# Mutating an antibody Fv against a DUF2795 protein

The target is a DUF2795 domain-containing protein from Pseudomonadota. The antibody's site on it is mostly helical and runs into a loop near the C-terminus of the sequence shown.

Target sequence: MNDILNRIKQNHREPSEQLSQAQEILRQSIPDEDKYQQIETLAKQAPSYEREQFGDLLSNLVLRSDSNGG

Starting Fv: VH: EVQLLESGGRLVQPGGSLTLSCAASGFTFRVYPASWLRQAPGKGLEWVSGIHVAVDVAYYAASVKGRFTISRDNSKNTLYLQMNSLTADDTAVYYCAKFTKDFSTGEQNTYWGQGTLVTVSS VL: DIQMTQSPSTLSASVGDRVNITCRASQSIENLLAWYQQKPGKAPKFLMYKASTLQTGVPSRFSGSGSGTEFTLTISSLQPDDFATYYCQHLNVVPWTFGQGTKVEIK

Predicted starting complex, target first:
Amino acid sequence: MNDILNRIKQNHREPSEQLSQAQEILRQSIPDEDKYQQIETLAKQAPSYEREQFGDLLSNLVLRSDSNGG
Amino acid sequence: EVQLLESGGRLVQPGGSLTLSCAASGFTFRVYPASWLRQAPGKGLEWVSGIHVAVDVAYYAASVKGRFTISRDNSKNTLYLQMNSLTADDTAVYYCAKFTKDFSTGEQNTYWGQGTLVTVSS
Amino acid sequence: DIQMTQSPSTLSASVGDRVNITCRASQSIENLLAWYQQKPGKAPKFLMYKASTLQTGVPSRFSGSGSGTEFTLTISSLQPDDFATYYCQHLNVVPWTFGQGTKVEIK
Repeated sequence: MNDILNRIKQNHREPSEQLSQAQEILRQSIPDEDKYQQIETLAKQAPSYEREQFGDLLSNLVLRSDSNGG
Repeated sequence: EVQLLESGGRLVQPGGSLTLSCAASGFTFRVYPASWLRQAPGKGLEWVSGIHVAVDVAYYAASVKGRFTISRDNSKNTLYLQMNSLTADDTAVYYCAKFTKDFSTGEQNTYWGQGTLVTVSS
Repeated sequence: DIQMTQSPSTLSASVGDRVNITCRASQSIENLLAWYQQKPGKAPKFLMYKASTLQTGVPSRFSGSGSGTEFTLTISSLQPDDFATYYCQHLNVVPWTFGQGTKVEIK
């Protein structure tokens, strides 16, 4: 997670509203599936130049997530 | 039942081009990362390219960047690899692979196709 | 890019032996490591993810440990079906590179 957030900081543009909201969602205490769905929705609305950052966030969320029910 | 089937591998001359296909069936939930991998004869596995299907973001290994293009056709549930400027170093069995995730159990899986052989030789 | 190094490259063992295969990453990958088994002429088979979580259907004689930069795949009592080549792969930042493989062969 830190590596992806560091890449975002290295971007010389300010984050879009969608990317900022996605970063906030990652900090929330909600199920990872809900985080994924909300961030996926934001990604579809975000500027095309943020597409790679959203892909990285979504991939990392899937690969790091634990059981929601377990 | 999840199935992946690669096709399109054949003999091509150096400098040539080729498109590989990976047909998927049996997926019942979102498949997040999908990848092309390859294995040269007698060698190990190499990750070549990946795509995050939800946001259409493509990634490439340095060895193929600028020469290969990953893409998909959702209506056919098919992943593609367009390969240009082929060299002998690109000779390999090419596999497609797809991740799956069940958020309720936390279970991950990676499904592999059987592979398709690309030979680049005069 | 993160480099993955496996050791040993080749391992000779007998049925019943305890086998350890090591995978080292050039920088921390936390626990984002997968292990695969491959037999000649076949596609790789997914064994475990997140360093130590076994995929459903994988025999309990397989186990994994480690985090950060050093990881171990252990086969507690080698069976005839386990003679194969084993690969690690990291799933941190792209490219998601593999180790060079460890061939486990009959002594």

Numbering is sequential along each chain. Antibody residues are marked VH or VL, and unmarked residues belong to the target. All structures and binding outcomes here are computed predictions, not measurements. Each mutant is built on, and compared with, the best design so far, called the template.

1. VH Pro33 to Val replaces a CDR-H1 residue that only grazes Ser59. The mutation is predicted to render the antibody more potent at binding, and this mutant becomes the template. The valine makes no steady target contact, but VH Phe103 now reaches Val62. The benefit is probably indirect, perhaps because removing the rigid proline lets the loops settle differently.

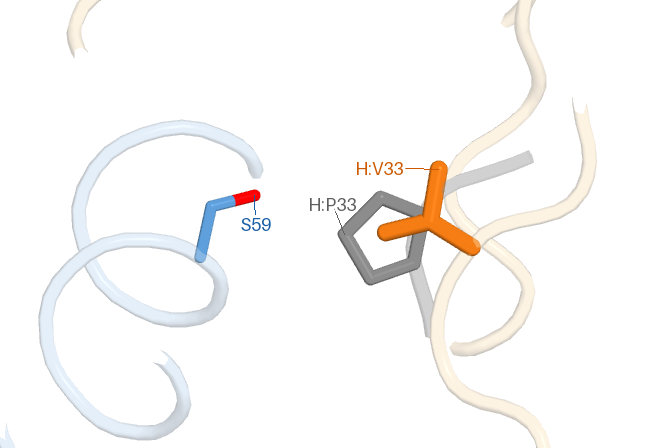
VH Pro33 to Val near Ser59, with the old side chain in gray, the new one in orange and the target in blue. These views use one predicted model apiece and draw its polar contacts as dashes; only those that persist from model to model count as bonds in the text.

2. VH Phe103 to Val changes a CDR-H3 ring that lies against Asp32, Glu33, Tyr36, Val62 and Ser65. Modeling suggests a large loss of affinity, so the template stands. The valine gives up that whole patch and merely brushes Asn68. A short, branched side chain seems unable to span the surface the ring covers.

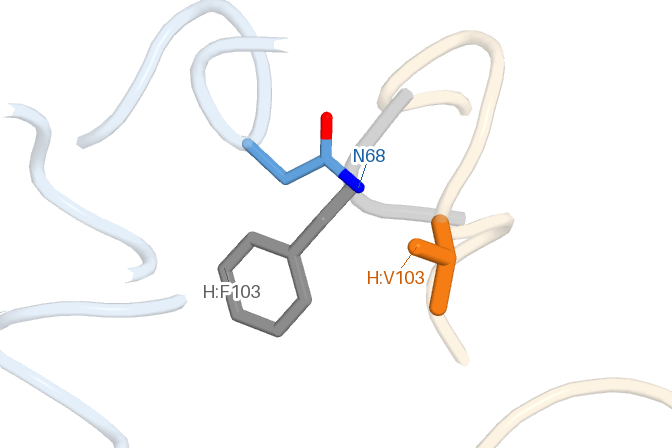
VH Phe103 to Val near Asn68, with the old binder laid onto the new pose.

3. VL Leu91 to Ser alters a CDR-L3 contact with Leu63. This mutant's predicted grip is tighter than before, and it becomes the template. Serine still meets Leu63, while neighboring VL Asn92 gains a hydrogen bond to Arg64. The smaller side chain may give the loop room to form that bond.

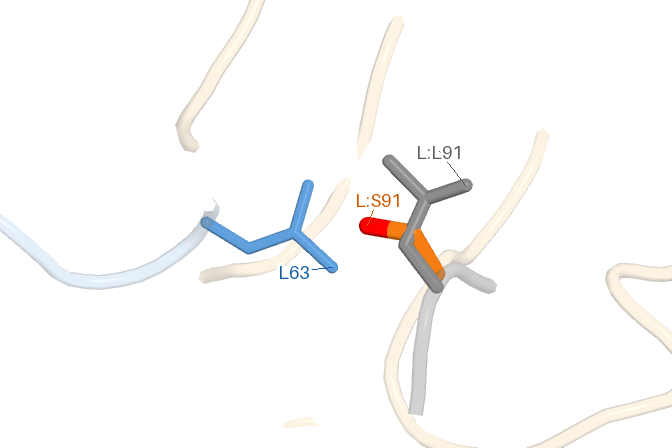
VL Leu91 to Ser beside Leu63.

4. VH Lys101 to Phe replaces a CDR-H3 lysine that rests on Val62 and Ser65, hydrogen bonding to their backbones and to the serine side chain. The predicted outcome is essentially unchanged affinity, and the template is kept. Phenylalanine preserves the packing without those bonds, and VL Asn92 loses its bond to Arg64. Nonpolar contact from the ring may roughly offset the polar losses.

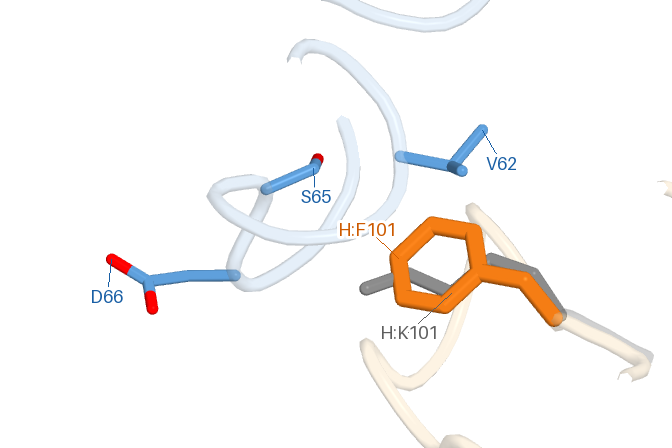
VH Lys101 to Phe with Val62, Ser65 and Asp66.

5. VH Lys101 to Phe is paired with VL Asn92 to Asp, changing the residues bonded to Val62 and Ser65 and to Arg64, respectively. Predicted binding goes down, and the pair is dropped. The phenylalanine meets Tyr36 and Val62, while the aspartate forms a salt bridge with Arg7. VL Glu30 also pairs with Arg7 but sits near the like-charged Asp3. Given mutant 4, adding the aspartate appears to be the problem, possibly because repulsion and lost hydrogen bonds outweigh the new salt bridges.

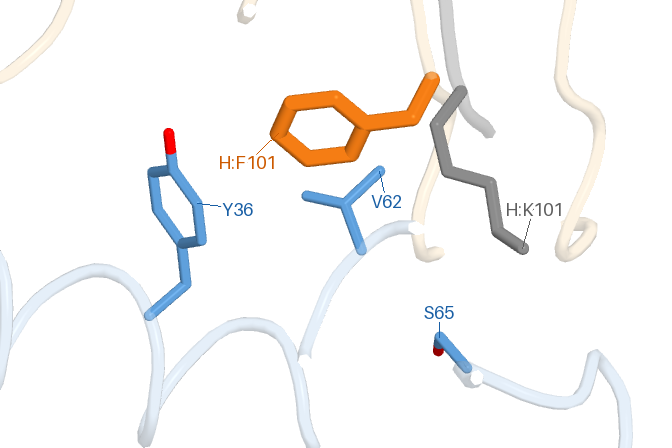
VH Lys101 to Phe with Tyr36, Val62 and Ser65.

6. VL Leu32 to Tyr and VL Ser91 to Thr both alter contacts with Leu63, and the CDR-L1 leucine also touches Arg64. Together they render the antibody a less potent binder in the model, so neither is kept. Tyrosine retains the packing and adds a hydrogen bond to the Arg64 backbone, but threonine scarcely reaches Leu63. Extra bulk may disturb the fit here, though the mutations' effects cannot be separated.

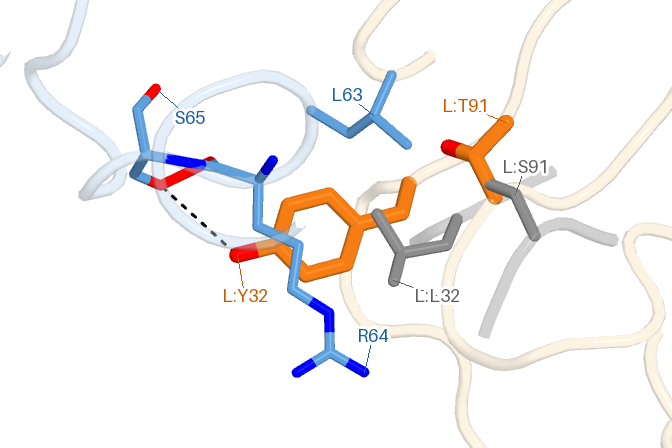
VL Leu32 to Tyr and VL Ser91 to Thr with Leu63, Arg64 and Ser65.

7. VH Lys101 to Phe is combined with VH Ser104 to Lys. In the template, the lysine holds Val62 and Ser65, and the CDR-H3 serine shares a backbone hydrogen bond with Asn68. Modeling suggests that the antibody loses affinity, and the template stays. The ring contacts only Val62, and the new lysine just skims Asn68. VH Tyr32 loses Tyr36, VH Phe99 loses Val62, and VH Tyr59 loses its bond to Asp56, suggesting a disturbance that spreads across the VH loops.

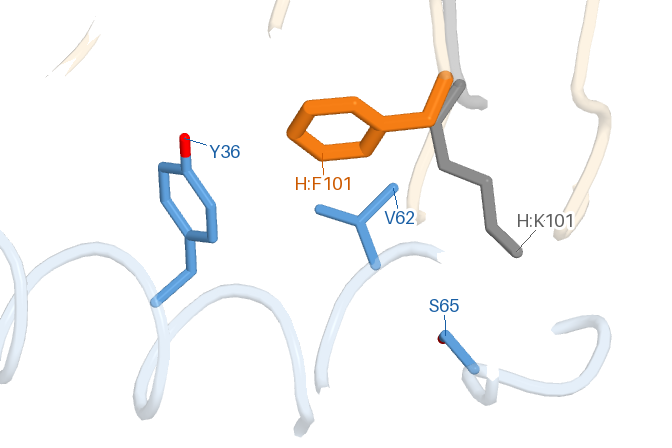
VH Lys101 to Phe shown against Tyr36, Val62 and Ser65.

8. VH Arg30 to Trp comes with VH Phe103 to Gln. The CDR-H1 arginine forms a salt bridge with Glu40, while the phenylalanine covers the Tyr36 patch and makes a backbone bond to Asn68. The computed grip is far looser, and both mutations are discarded. Tryptophan lands on Tyr36 and Val62, glutamine makes only glancing contact with Asn68 through Gly70, and other contacts rearrange. Mutant 2 makes the missing phenylalanine a likely cause, although the lost salt bridge may contribute.

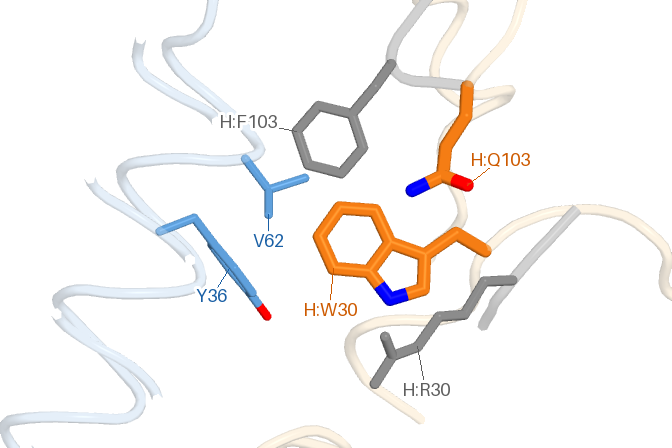
VH Phe103 to Gln and VH Arg30 to Trp with Tyr36 and Val62, the old binder laid onto the new pose.

9. VH Ser104 to Lys, now alone, changes the residue whose backbone bonds to Asn68. The prediction is no appreciable change in affinity, so the template keeps serine. Lysine lightly touches Ser67 and Asn68, and VH Val55 gains contact with Arg51. Since each mutation in mutant 7 is tolerated singly, that loss seems to arise from their combination.

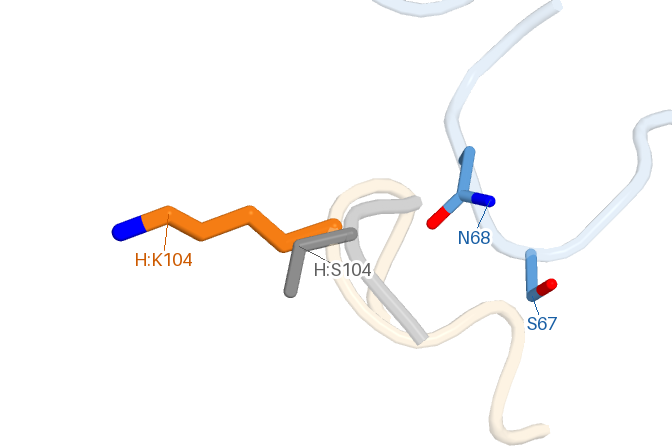
VH Ser104 to Lys near Ser67 and Asn68.

10. VH Lys101 to Phe, at the Val62 and Ser65 contact, is joined by VL Pro95 to Ile, at a CDR-L3 position with no steady target contact. Predicted binding goes up, and both mutations enter the template. The ring lies on Val62 and Ser65, while isoleucine stays off the target. In CDR-H2, VH His52 gains a hydrogen bond to the Gly55 backbone, and VH Val55 settles on Phe54 and Gly55. Meanwhile VH Tyr32, VH Tyr59 and VH Phe99 release Val62, Asp56 and Leu63, respectively. Comparison with mutant 4 suggests that replacing the proline helps indirectly, though it may need the phenylalanine to do so.

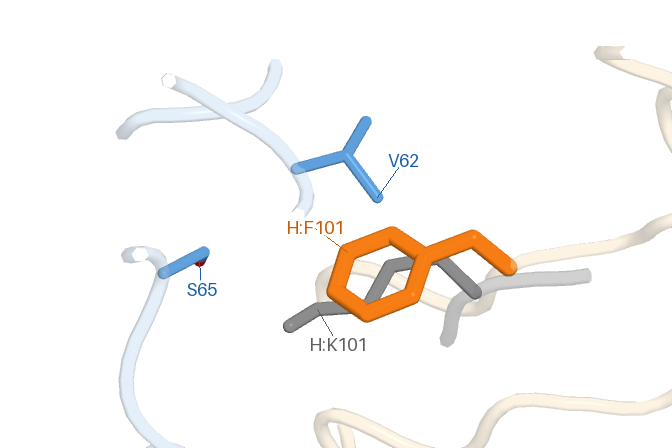
VH Lys101 to Phe beside Val62 and Ser65.

11. VL Val93 to Ala trims a CDR-L3 side chain that touches Ser59, Val62 and Leu63. The mutation leaves the antibody neither more nor less potent in predicted binding and is not adopted. Alanine keeps Ser59 and Leu63, while VH Tyr32 picks up Val62, which may compensate for the shorter reach.

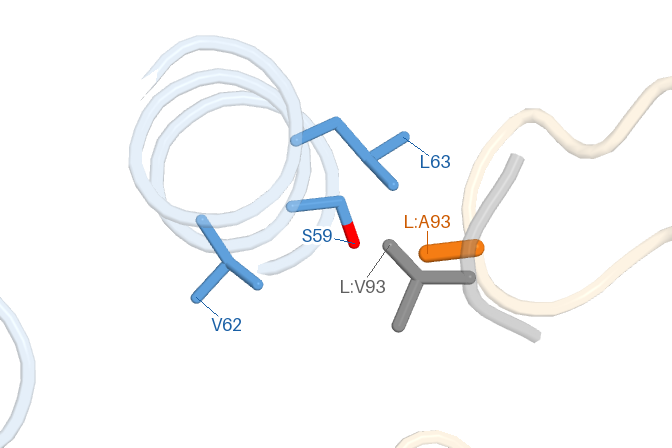
VL Val93 to Ala with Ser59, Val62 and Leu63.

12. VH Val55 to Phe enlarges the CDR-H2 residue resting on Phe54 and Gly55. Modeling suggests a steep loss of affinity, so valine stays. The ring keeps those contacts and adds Ala43 and Leu58, but VH His52 loses Leu58 and VH Ala54 loses Tyr36. The larger side chain probably gains its contacts by displacing well-placed neighbors.

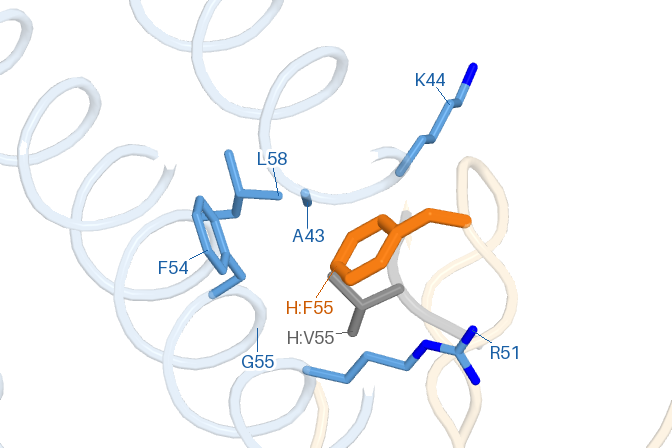
VH Val55 to Phe among Ala43, Lys44, Arg51, Phe54, Gly55 and Leu58.

13. VL Leu32 to Ile reshapes a side chain lying against Leu63. The predicted grip is no tighter or looser than before, and the template is unchanged. Isoleucine makes the same contact, so a similarly sized aliphatic residue appears to serve equally well.

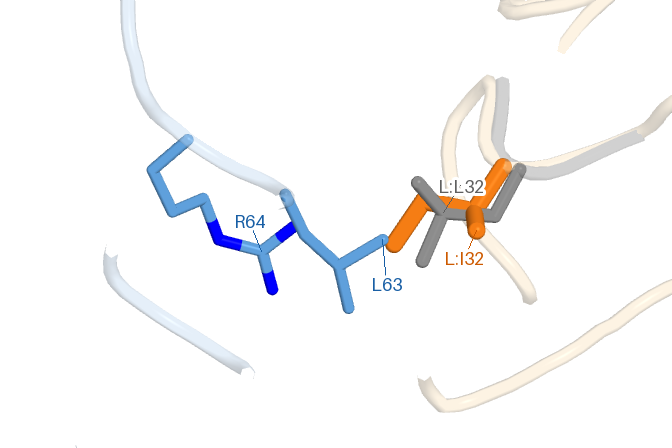
VL Leu32 to Ile beside Leu63 and Arg64.

14. VH Phe103 to Leu replaces the ring that now touches Asp32, Glu33, Tyr36 and Ser65. The predicted outcome is a loss of affinity, and phenylalanine is retained. Leucine holds most of the patch but trades Ser65 for Val62, which VH Tyr32 also gains. The penalty is milder than with valine, suggesting that hydrophobic reach helps but a broad aromatic face fits better.

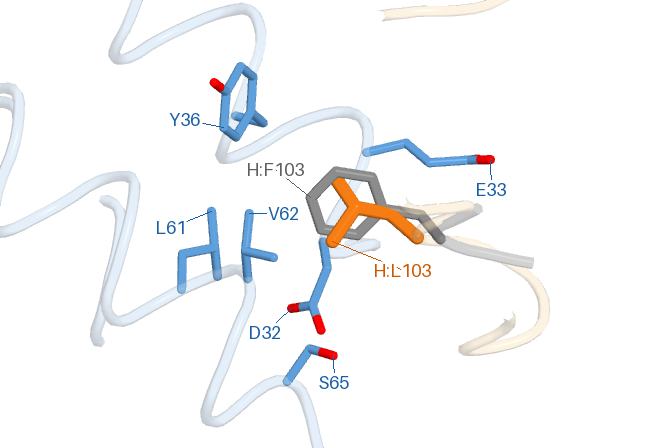
VH Phe103 to Leu with Asp32, Glu33, Tyr36, Leu61, Val62 and Ser65.

15. VH Ser104 to Tyr enlarges a residue that only brushes Asn68 in this template. Predicted binding stays put, and the mutation is not carried forward. Tyrosine makes a backbone hydrogen bond with Asn68 and leans on Gly70. These contacts may be worth little because the end of the target chain is probably flexible.

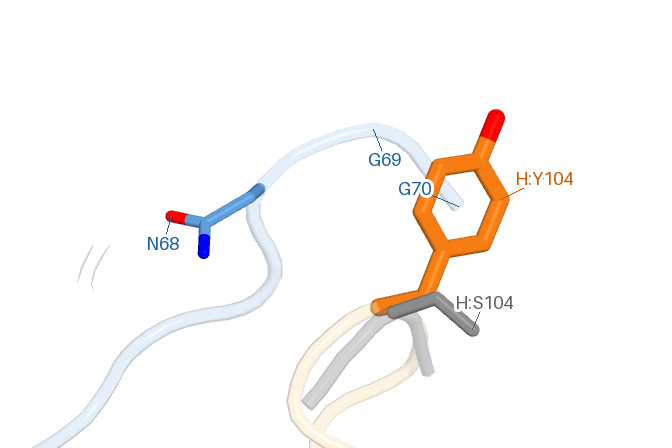
VH Ser104 to Tyr near Asn68, Gly69 and Gly70.

The best design overall is mutant 10, which carries VH Pro33 to Val, VH Lys101 to Phe, VL Leu91 to Ser and VL Pro95 to Ile. It is predicted to bind far better than the starting Fv, and its interface is modeled with confidence.

Final Fv: VH: EVQLLESGGRLVQPGGSLTLSCAASGFTFRVYVASWLRQAPGKGLEWVSGIHVAVDVAYYAASVKGRFTISRDNSKNTLYLQMNSLTADDTAVYYCAKFTFDFSTGEQNTYWGQGTLVTVSS VL: DIQMTQSPSTLSASVGDRVNITCRASQSIENLLAWYQQKPGKAPKFLMYKASTLQTGVPSRFSGSGSGTEFTLTISSLQPDDFATYYCQHSNVVIWTFGQGTKVEIK

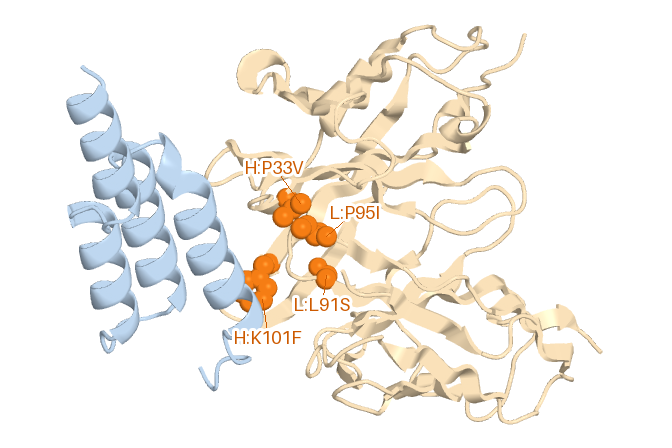
The final complex, with the target in pale blue, the antibody in pale orange and the side chains that differ from the start as orange spheres.

Against this target, the predictions favor phenylalanine at VH 103, covering Asp32, Glu33, Tyr36 and Ser65. They also favor a compact side chain at VH 55, which rests on Phe54 and Gly55 and leaves room for VH His52 and VH Ala54. Val62 and Leu63 are met by hydrophobic partners: VH Phe99, VH Phe101, leucine or isoleucine at VL 32, and valine or alanine at VL 93. Salt bridges join VH Arg30 to Glu40 and VL Glu30 to Arg64, though neither is tested alone.

The predicted gains come with a small serine at VL 91 and with replacing prolines that make little direct contact, at VH 33 and, alongside VH Phe101, at VL 95. VH 104 tolerates the single changes tried but gains nothing from them. The predictions disfavor smaller or polar residues at VH 103, a bulky ring at VH 55, enlarging VL 32 and VL 91 together, and pairing VH Phe101 with VL Asp92 or VH Lys104.